# Reading a nanobody interface on an AAA family ATPase, one substitution at a time

The target is an AAA family ATPase from Pseudomonadota, and the sequence used here may be one domain of it. Proteins of this family use the energy of ATP to do mechanical work on other molecules. The binder is a nanobody, a single antibody domain that makes contact mainly through three loops, CDR1 to CDR3. Residues are numbered sequentially along each chain.

Target sequence: MHILITGAAGSGTSTLARAVAGATHARVLETDDFFWRPTEPPYQQKCDAGERAQALSSALHASGDTVVAGALMGWGHDLEHAFDLVVFLYLPTDLRLTRLKAREEQRFGKVDPEFLNWAAQYDAGTAEGRSLAGHRQWLGQRTCPVLRLEHDESVDDRLQQVLLARHAIVRVG

Starting binder sequence: QVQLVESGGGLVQAEGSLRLSCLVSGDVSIPLLMGWYRQAPGKQREFVARIFTNGNIKYADSVRGRFTISKDNSKKTLYLQMGSLQPEDTAVYYCRLGSLNEYWGQGTQVTVSS

In silico complex, binder last:
């Protein structure tokens, strides 16, 4: 079973993906690990679009049960339709930015203001890349079940909802 | 299409009891949980109680021991039995249904007089 957990930066996709993978003995894949070359400092150089999509597709099909965290809108029709469940996470902008600041400080010892400015534009849709409206339109194009988790809930409460949805899909399918 | 209608709110004396009901209409595919939230004037909406489809129940600390969440699947109804009510419990109470999508009721007013 392949599960995508997606949303804005700072919505908790990686944290939830690890919790789901732990409970289901699945592998975790992070889309950012395929999108960016591993430079120092990070987030400087994008991987080629065809190469990153092929690499993620190959990793997904080489694994058993897999949880993918991040965004992959526009990566290609076959990859975008490779999931049995899509989980969408939404949190208000102020909460997302608070979480991103803490994560960036922990990870890098500083916070890139350009990155935060980009992330702050998600709800308004005024920057390139992910937007709330674009994400919701993309979710409407899914042919698999879409679970929408749009509250500030604990990781454990989110996990239970994902596991219950996963269980229901396995029983039907 | 899916609708939630709360009822059972009203004015009650402190230490009194009320039972809230939430009737679900329409077809719900893959129900995951139902719950109650409340919003007092000038405050943010807060969690009260939740029941997952696997039977797991969670309460906010402020209501544990006084409130009981339950459901009747044959009636498509969620209940909140509220006992030992205090003025601090005064709020609009909202029913929530979590499925693949999320649904909310319009709310029912509970007012606890001293």
């Amino acid at each position: 079973m392949h599960i995508l957990i997606t949303g804005a930066a700072g919505s908790g996709t990686s944290t939830l993906a690890r919790a789901v993978a732990g409970a289901t003995h699945a592998r975790v894949l992070e889309t950012d690990d395929f999108f960016w070359r591993p430079t120092e400092p990070p987030y400087q150089q994008k991987c080629d679009a065809g190469e990153r999509a092929q690499a993620l597709s190959s990793a997904l099909h080489a694994s058993g049960d897999t949880v993918v965290a991040g965004a992959l809108m526009g990566w290609g029709h076959d990859l975008e339709h490779a999931f049995d469940l899509v989980v969408f996470l939404y949190l208000p902008t102020d909460l997302r930015l608070t979480r991103l600041k803490a994560r960036e400080e922990q990870r890098f010892g500083k916070v890139d203001p350009e990155f935060l400015n980009w992330a702050a534009q998600y709800d308004a849709g005024t920057a390139e890349g992910r937007s709330l409206a674009g994400h919701r339109q993309w979710l409407g194009q899914r042919t698999c079940p879409v679970l929408r988790l749009e509250h500030d809930e604990s990781v454990d409460d989110r996990l239970q909802q994902v596991l219950l949805a996963r269980h229901a899909i396995v029983r039907v399918g | 299409q899916v609708q939630l209608v709360e009822s059972g709110g009203g004015l009650v004396q402190a230490e009194g009891s009320l039972r809230l009901s939430c009737l679900v209409s329409g077809d719900v595919s893959i129900p995951l949980l139902m719950g109650w939230y409340r919003q007092a004037p000038g405050k943010q909406r807060e969690f009260v109680a939740r029941i997952f489809t696997n039977g797991n129940i969670k309460y906010a600390d402020s209501v544990r021991g006084r409130f009981t969440i339950s459901k009747d699947n044959s009636k498509k109804t969620l209940y909140l039995q509220m006992g030992s009510l205090q003025p601090e419990d005064t709020a609009v109470y909202y029913c929530r249904l979590g499925s693949l999508n999320e649904y909310w009721g319009q709310g029912t007013q509970v007012t606890v007089s001293s």

The site combines a helix and a strand with the loops beside them. The target's helix offered Asp157, Gln160, Gln161, Leu164, Ala165 and Ala168, a mostly polar stretch running into a greasy one. Its strand offered Val146, Leu147 and Arg148, with Pro145, His151 and Glu153 in nearby loops. Structures and binding outcomes alike were computed, not measured, so experiments could disagree with them.

## Design 1: Asn56Asp

Asn56, in the binder's CDR2, made a hydrogen bond to the target's Gln160. The substitution put a negatively charged side chain of similar size in its place. Against the target, the Asn56Asp variant was predicted to perform far worse than the starting design, which remained the working design. The model could not place the variant reliably, so its new contacts are unknown. The added negative charge may have been unwelcome near the target's acidic Asp157.

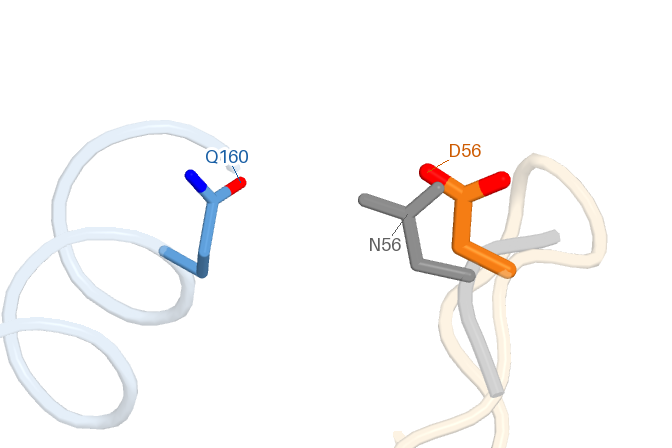
Close-up of Asn56Asp near the target's Gln160, with the old side chain in gray, the new one in orange and the target in blue. In every panel, a dashed line is a polar contact in that particular model; the description keeps to bonds found in a majority of the models.

## Design 2: Leu32Arg and Leu100Phe

Leu32, in CDR1, sat against the target's Leu147, Leu164 and Ala165. Leu100, in CDR3, packed on Pro145, Val146 and Leu147 and shared a backbone-to-backbone hydrogen bond with Arg148. With Leu32Arg and Leu100Phe, the predicted affinity of the binder for the target fell sharply, and the working design stood. No dependable pose emerged. A charged arginine probably suited the greasy surroundings of Leu32 poorly, though the pair cannot be separated.

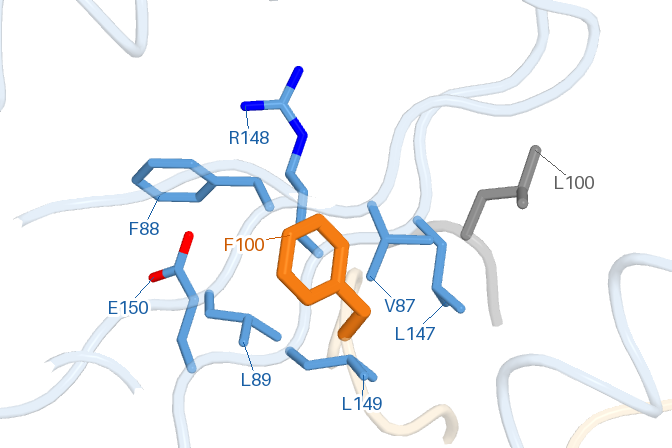
Close-up of Leu100Phe, laid onto the earlier design's pose, with target residues including Leu147, Arg148 and Leu149.

## Design 3: Ile30Arg and Gly98Ser

Ile30, in CDR1, packed on the target's Ala168, while Gly98, in CDR3, had no steady contact with the target. Let's talk about Ile30Arg with Gly98Ser: the pair was predicted to hurt binding badly, and it was not carried forward. The modelled position was too uncertain to show what either new side chain did. One plausible cause is the charge that arginine brought to a nonpolar contact, but serine's share is unknown.

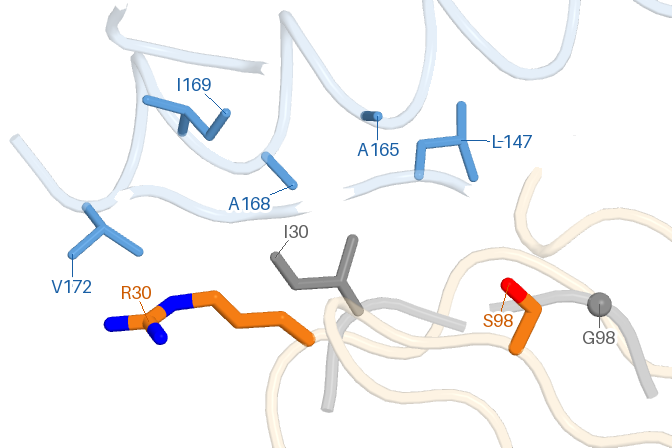
Close-up of Ile30Arg and Gly98Ser, with the target's Leu147, Ala165, Ala168, Ile169 and Val172.

## Design 4: Pro31Ile and Asn54Thr

Pro31, in CDR1, had no steady contact with the target. Asn54, in CDR2, packed on the target's Leu164. With Pro31Ile and Asn54Thr, the binder was expected to bind more tightly, and both substitutions entered the working design. Ile31 still made no steady contact, and Thr54 only grazed Gln160 and Leu164. The contacts therefore do not explain the gain, nor do they show which substitution mattered.

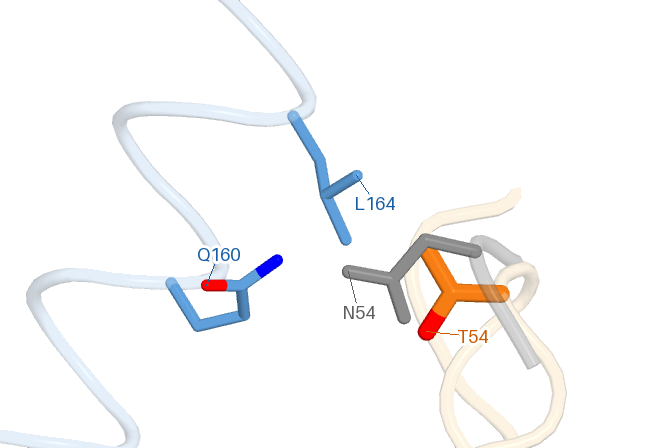
Close-up of Asn54Thr beside the target's Gln160 and Leu164.

## Design 5: Lys58Tyr and Arg96Asn

Lys58, in CDR2, formed a salt bridge with the target's Asp157. Arg96, in CDR3, paired with Glu153, packed on His151 and, in the working design, hydrogen-bonded to Gln161. Against the target, the Lys58Tyr and Arg96Asn variant was predicted to perform far worse than the working design, which was kept. Its pose could not be trusted. Two positive charges facing acidic target residues had been removed together, which probably cost attraction.

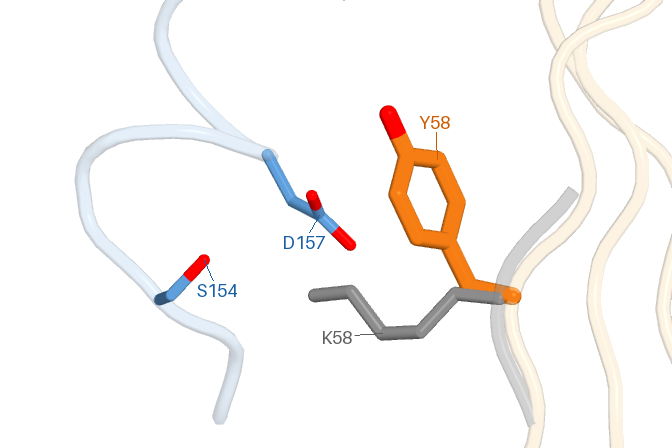
Close-up of Lys58Tyr, laid onto the earlier design's pose, with the target's Ser154 and Asp157.

## Design 6: Leu100Ile and Asn101Arg

In the working design, Leu100 packed on the target's Val146 and Leu147 and kept its backbone hydrogen bond with Arg148. Its neighbor Asn101 also hydrogen-bonded to Arg148. With Leu100Ile and Asn101Arg, the predicted affinity for the target dropped steeply, so neither was retained. Ile100 packed on Pro145 and Val146 but lost the backbone bond, and Arg101 found no steady partner. Repulsion between Arg101 and the target's Arg148 may have contributed.

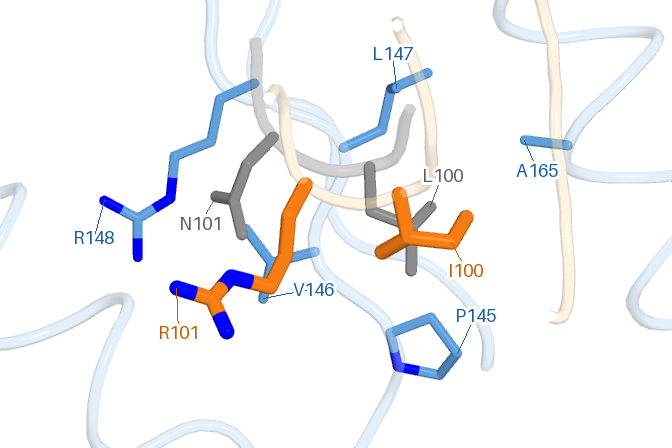
Close-up of Leu100Ile and Asn101Arg, with the target's Pro145, Val146, Leu147, Arg148 and Ala165.

## Design 7: Ile30Leu and Thr54Arg

Ile30 packed on the target's Ala168, and Thr54 lightly touched Gln160 and Leu164. Let's talk about Ile30Leu with Thr54Arg: together they were predicted to hurt binding, and the working design stayed unchanged. Leu30 still packed on Ala168. Arg54 packed on Leu164 and gained a hydrogen bond to His167. These contacts looked richer than before, so they do not account for the loss.

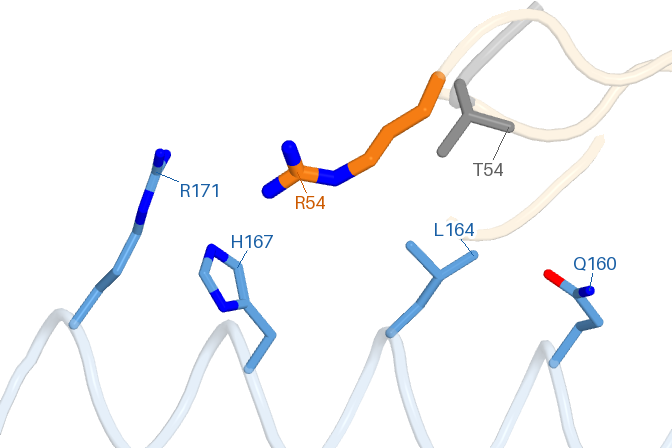
Close-up of Thr54Arg, with the target's Gln160, Leu164, His167 and Arg171.

## Design 8: Phe52Tyr

Phe52, in CDR2, lay against the target's Asp157 and Gln160. This single substitution kept the aromatic ring and added a hydroxyl group. With Phe52Tyr, the binder was expected to bind less tightly, and phenylalanine stayed. Tyr52 hydrogen-bonded to Asp157 and packed on Gln160 and Leu164, while the binder's Arg50 gained a salt bridge with Glu153. Nothing in those contacts explains the decline; the extra polar group may have carried a cost they do not show.

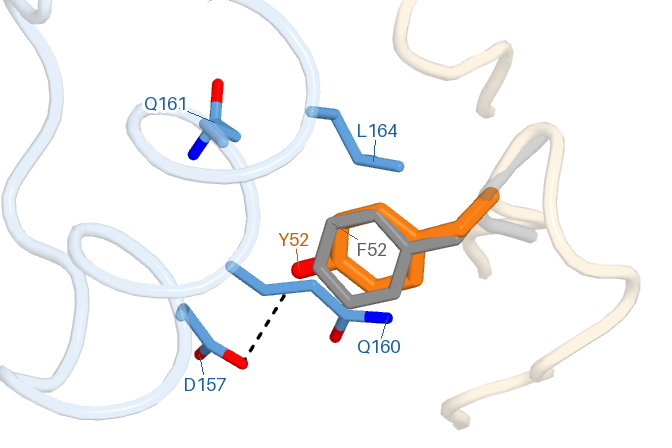
Close-up of Phe52Tyr, with the target's Asp157, Gln160, Gln161 and Leu164.

## Design 9: Leu33Glu and Ser99Phe

Leu33, in CDR1, packed on the target's Gln161. Ser99, in CDR3, made only slight contact with Leu147. Against the target, the Leu33Glu and Ser99Phe variant was predicted to perform far worse than the working design, and both changes were dropped. No firm placement was available to read. Swapping a nonpolar leucine for a charged glutamate is a likely source of trouble, but the bulky Phe99 could also have contributed.

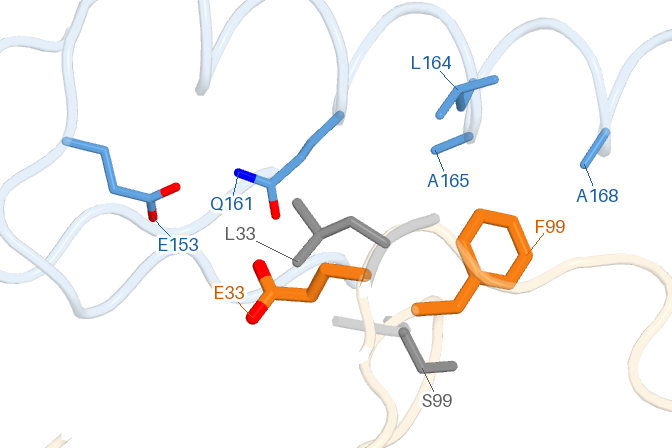
Close-up of Leu33Glu and Ser99Phe, with target residues including Glu153, Gln161 and Leu164.

## Design 10: Phe52Val and Arg96Gly

Phe52 packed on the target's Asp157 and Gln160. Arg96 held its salt bridge with Glu153, its contact with His151 and its hydrogen bond to Gln161. With Phe52Val and Arg96Gly, the predicted affinity for the target fell a long way, leaving the working design in place. The interface could not be modelled with confidence. Both replacements were much smaller, and glycine has no side chain to replace arginine's charge, so lost contact is the probable reason.

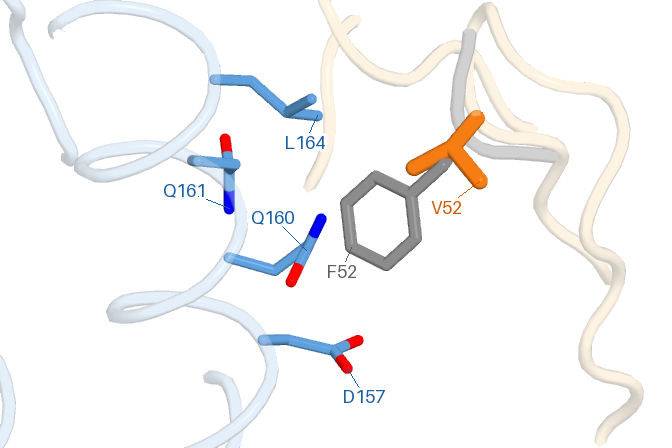
Close-up of Phe52Val, laid onto the earlier design's pose, with the target's Asp157, Gln160, Gln161 and Leu164.

## Design 11: Arg96His and Leu100Pro

Arg96 bridged to the target's Glu153 and also met His151 and Gln161, while Leu100 combined packing on Val146 and Leu147 with its backbone bond to Arg148. Let's talk about Arg96His with Leu100Pro: the pair was predicted to damage binding severely, and it was rejected. The variant's contacts remained unresolved. Proline is poorly suited to backbone hydrogen bonding, so the link to Arg148 may have been lost, although Arg96His could also be responsible.

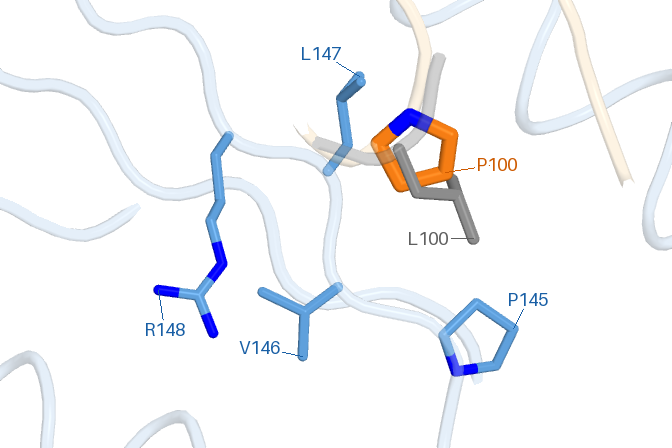
Close-up of Leu100Pro, laid onto the earlier design's pose, with the target's Pro145, Val146, Leu147 and Arg148.

## Design 12: Leu33Asn and Lys58Asn

Leu33 packed on the target's Gln161, and Lys58 formed its salt bridge with Asp157. With Leu33Asn and Lys58Asn, the binder was expected to bind much less tightly, and the original pair was kept. Again, the model offered no pose worth interpreting. Asparagine is uncharged and cannot form the salt bridge that lysine made, a likely part of the loss.

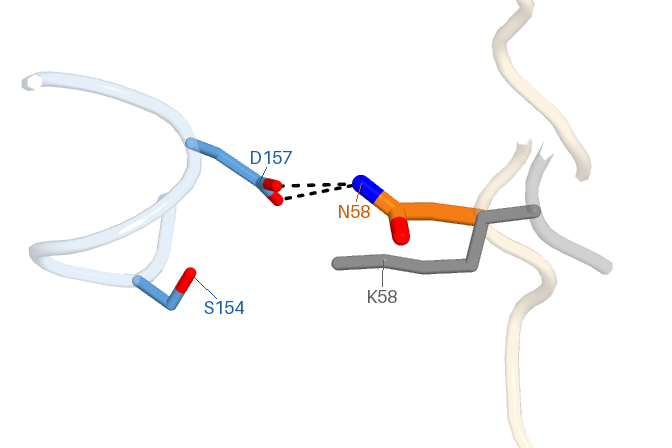
Close-up of Lys58Asn, with the target's Ser154 and Asp157.

## Design 13: Arg50Phe and Leu100Phe

Arg50, in CDR2, formed a salt bridge with the target's Asp157. Leu100 made its usual strand contacts, including the backbone bond with Arg148. Against the target, the Arg50Phe and Leu100Phe variant was predicted to perform worse than the working design, which was retained. Phe100 kept the backbone bond and spread its packing to Pro145, Ala165 and Ile169. Phe50 merely packed on Asp157, as did Lys58. The lost charge pairing at position 50 may have outweighed the added packing.

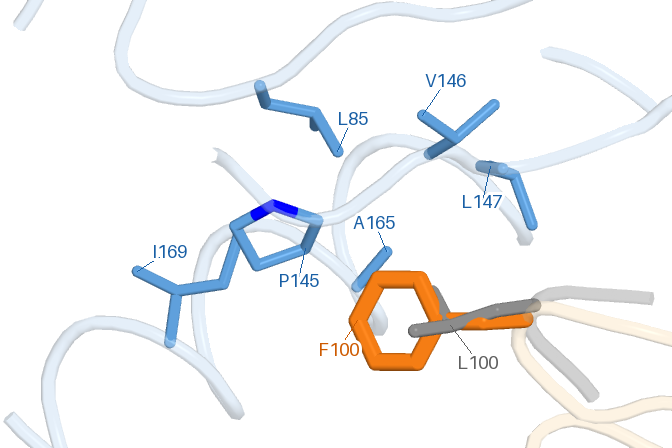
Close-up of Leu100Phe, with target residues including Leu85, Val146, Leu147, Ala165 and Ile169.

## Design 14: Gly98Gln

Gly98, in CDR3, had no steady contact with the target. This lone substitution gave the position a polar side chain. With Gly98Gln, the predicted affinity of the binder for the target rose, and glutamine joined the working design. The side chain of Gln98 formed a hydrogen bond to the backbone of the target's Arg148. That new polar contact is the likely reason for the gain.

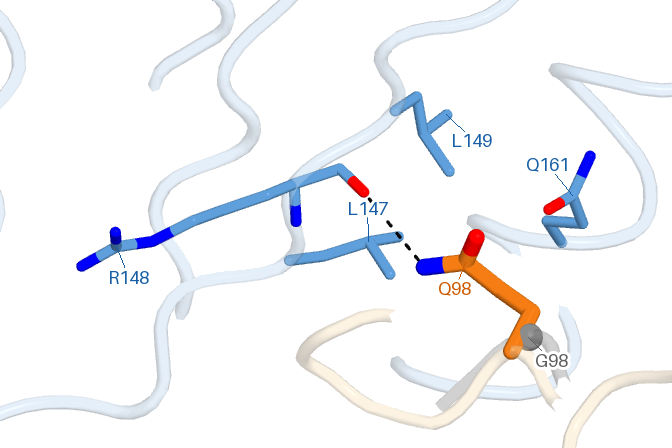
Close-up of Gly98Gln, with the target's Leu147, Arg148, Leu149 and Gln161.

## Design 15: Leu100Tyr and Glu102Ser

Leu100 packed on the target's Pro145, Val146 and Leu147 and held the backbone bond with Arg148. Glu102, also in CDR3, contacted and hydrogen-bonded to His151 but lay close to Glu150, another negative charge. Let's talk about Leu100Tyr with Glu102Ser: the pair was predicted to help binding, and both were carried forward. Tyr100 preserved all of Leu100's contacts. Ser102 only brushed Arg148 and His151, while Arg96 gained hydrogen bonds to His151 and Gln161, and Ile30 lost its packing on Ala168. Relief of the repulsion with Glu150 may have helped, but the two effects cannot be separated.

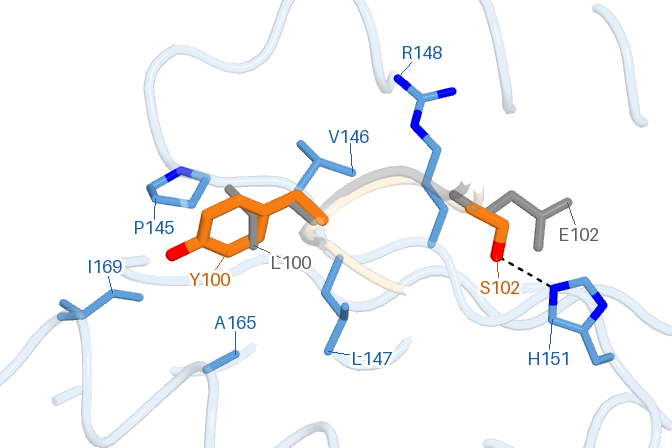
Close-up of Leu100Tyr and Glu102Ser, with target residues including Pro145, Val146, Leu147, Arg148 and His151.

## Design 16: Ile30Trp and Phe52Ile

Ile30 now made only marginal contact with the target's Leu164 and Ala168. Phe52 packed on Asp157, Gln160 and Gln161. With Ile30Trp and Phe52Ile, the binder was expected to bind far less tightly, and the working design was left as it was. The new arrangement could not be determined reliably. Loss of the aromatic ring at position 52 is one possible cause, with the much larger Trp30 another.

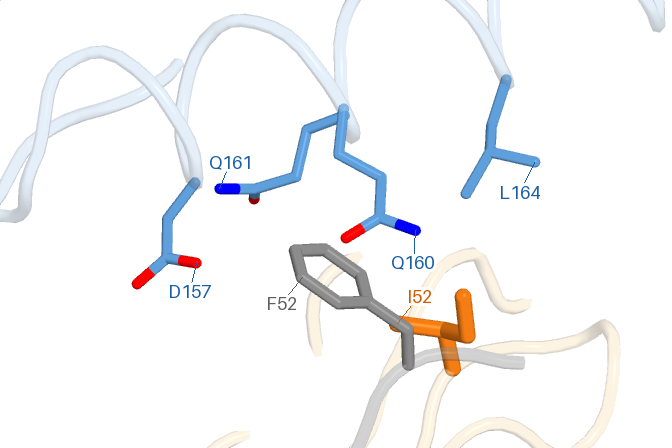
Close-up of Phe52Ile, with the target's Asp157, Gln160, Gln161 and Leu164.

## The final design

The best design overall was the one reached with Leu100Tyr and Glu102Ser. It also carried Pro31Ile, Asn54Thr and Gly98Gln, and its predicted binding was far better than that of the starting design.

Final binder sequence: QVQLVESGGGLVQAEGSLRLSCLVSGDVSIILLMGWYRQAPGKQREFVARIFTTGNIKYADSVRGRFTISKDNSKKTLYLQMGSLQPEDTAVYYCRLQSYNSYWGQGTQVTVSS

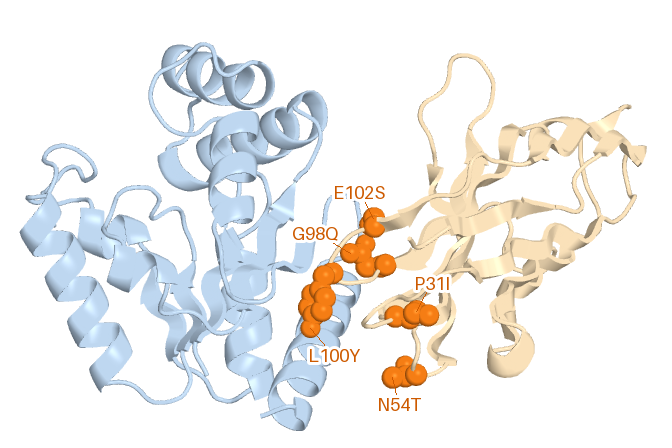
The whole final complex, with the target in pale blue, the binder in pale orange and the side chains that differ from the start as orange spheres.

## What this target wants from a binder

The predictions favored positive charge facing the target's acidic residues: Arg50 and Lys58 toward Asp157, and Arg96 toward Glu153. Every replacement at these positions scored as a loss, though always alongside another substitution. They also favored phenylalanine at position 52, where even tyrosine alone was predicted to be weaker, and asparagine at 56, where aspartate alone was strongly disfavored.

In CDR1, nonpolar leucines at 32 and 33 were the better-supported choice, since the polar or charged replacements tried there belonged to losing pairs. Position 30 is less clear: isoleucine was kept, but its contact had faded by the end.

In CDR3, position 100 called for a side chain that packs on the strand while keeping the backbone bond with Arg148. Tyrosine did so in a winning pair; phenylalanine, isoleucine and proline appeared only in losing ones. Glutamine at 98 had the clearest support, having been tested alone. Asn101 was best left to its hydrogen bond with Arg148, and serine at 102 avoided a negative charge near Glu150. The predictions therefore advise against adding negative charge near Asp157 or Glu150, removing the basic residues, or placing charge where leucines pack. More contacts did not always mean better predicted binding.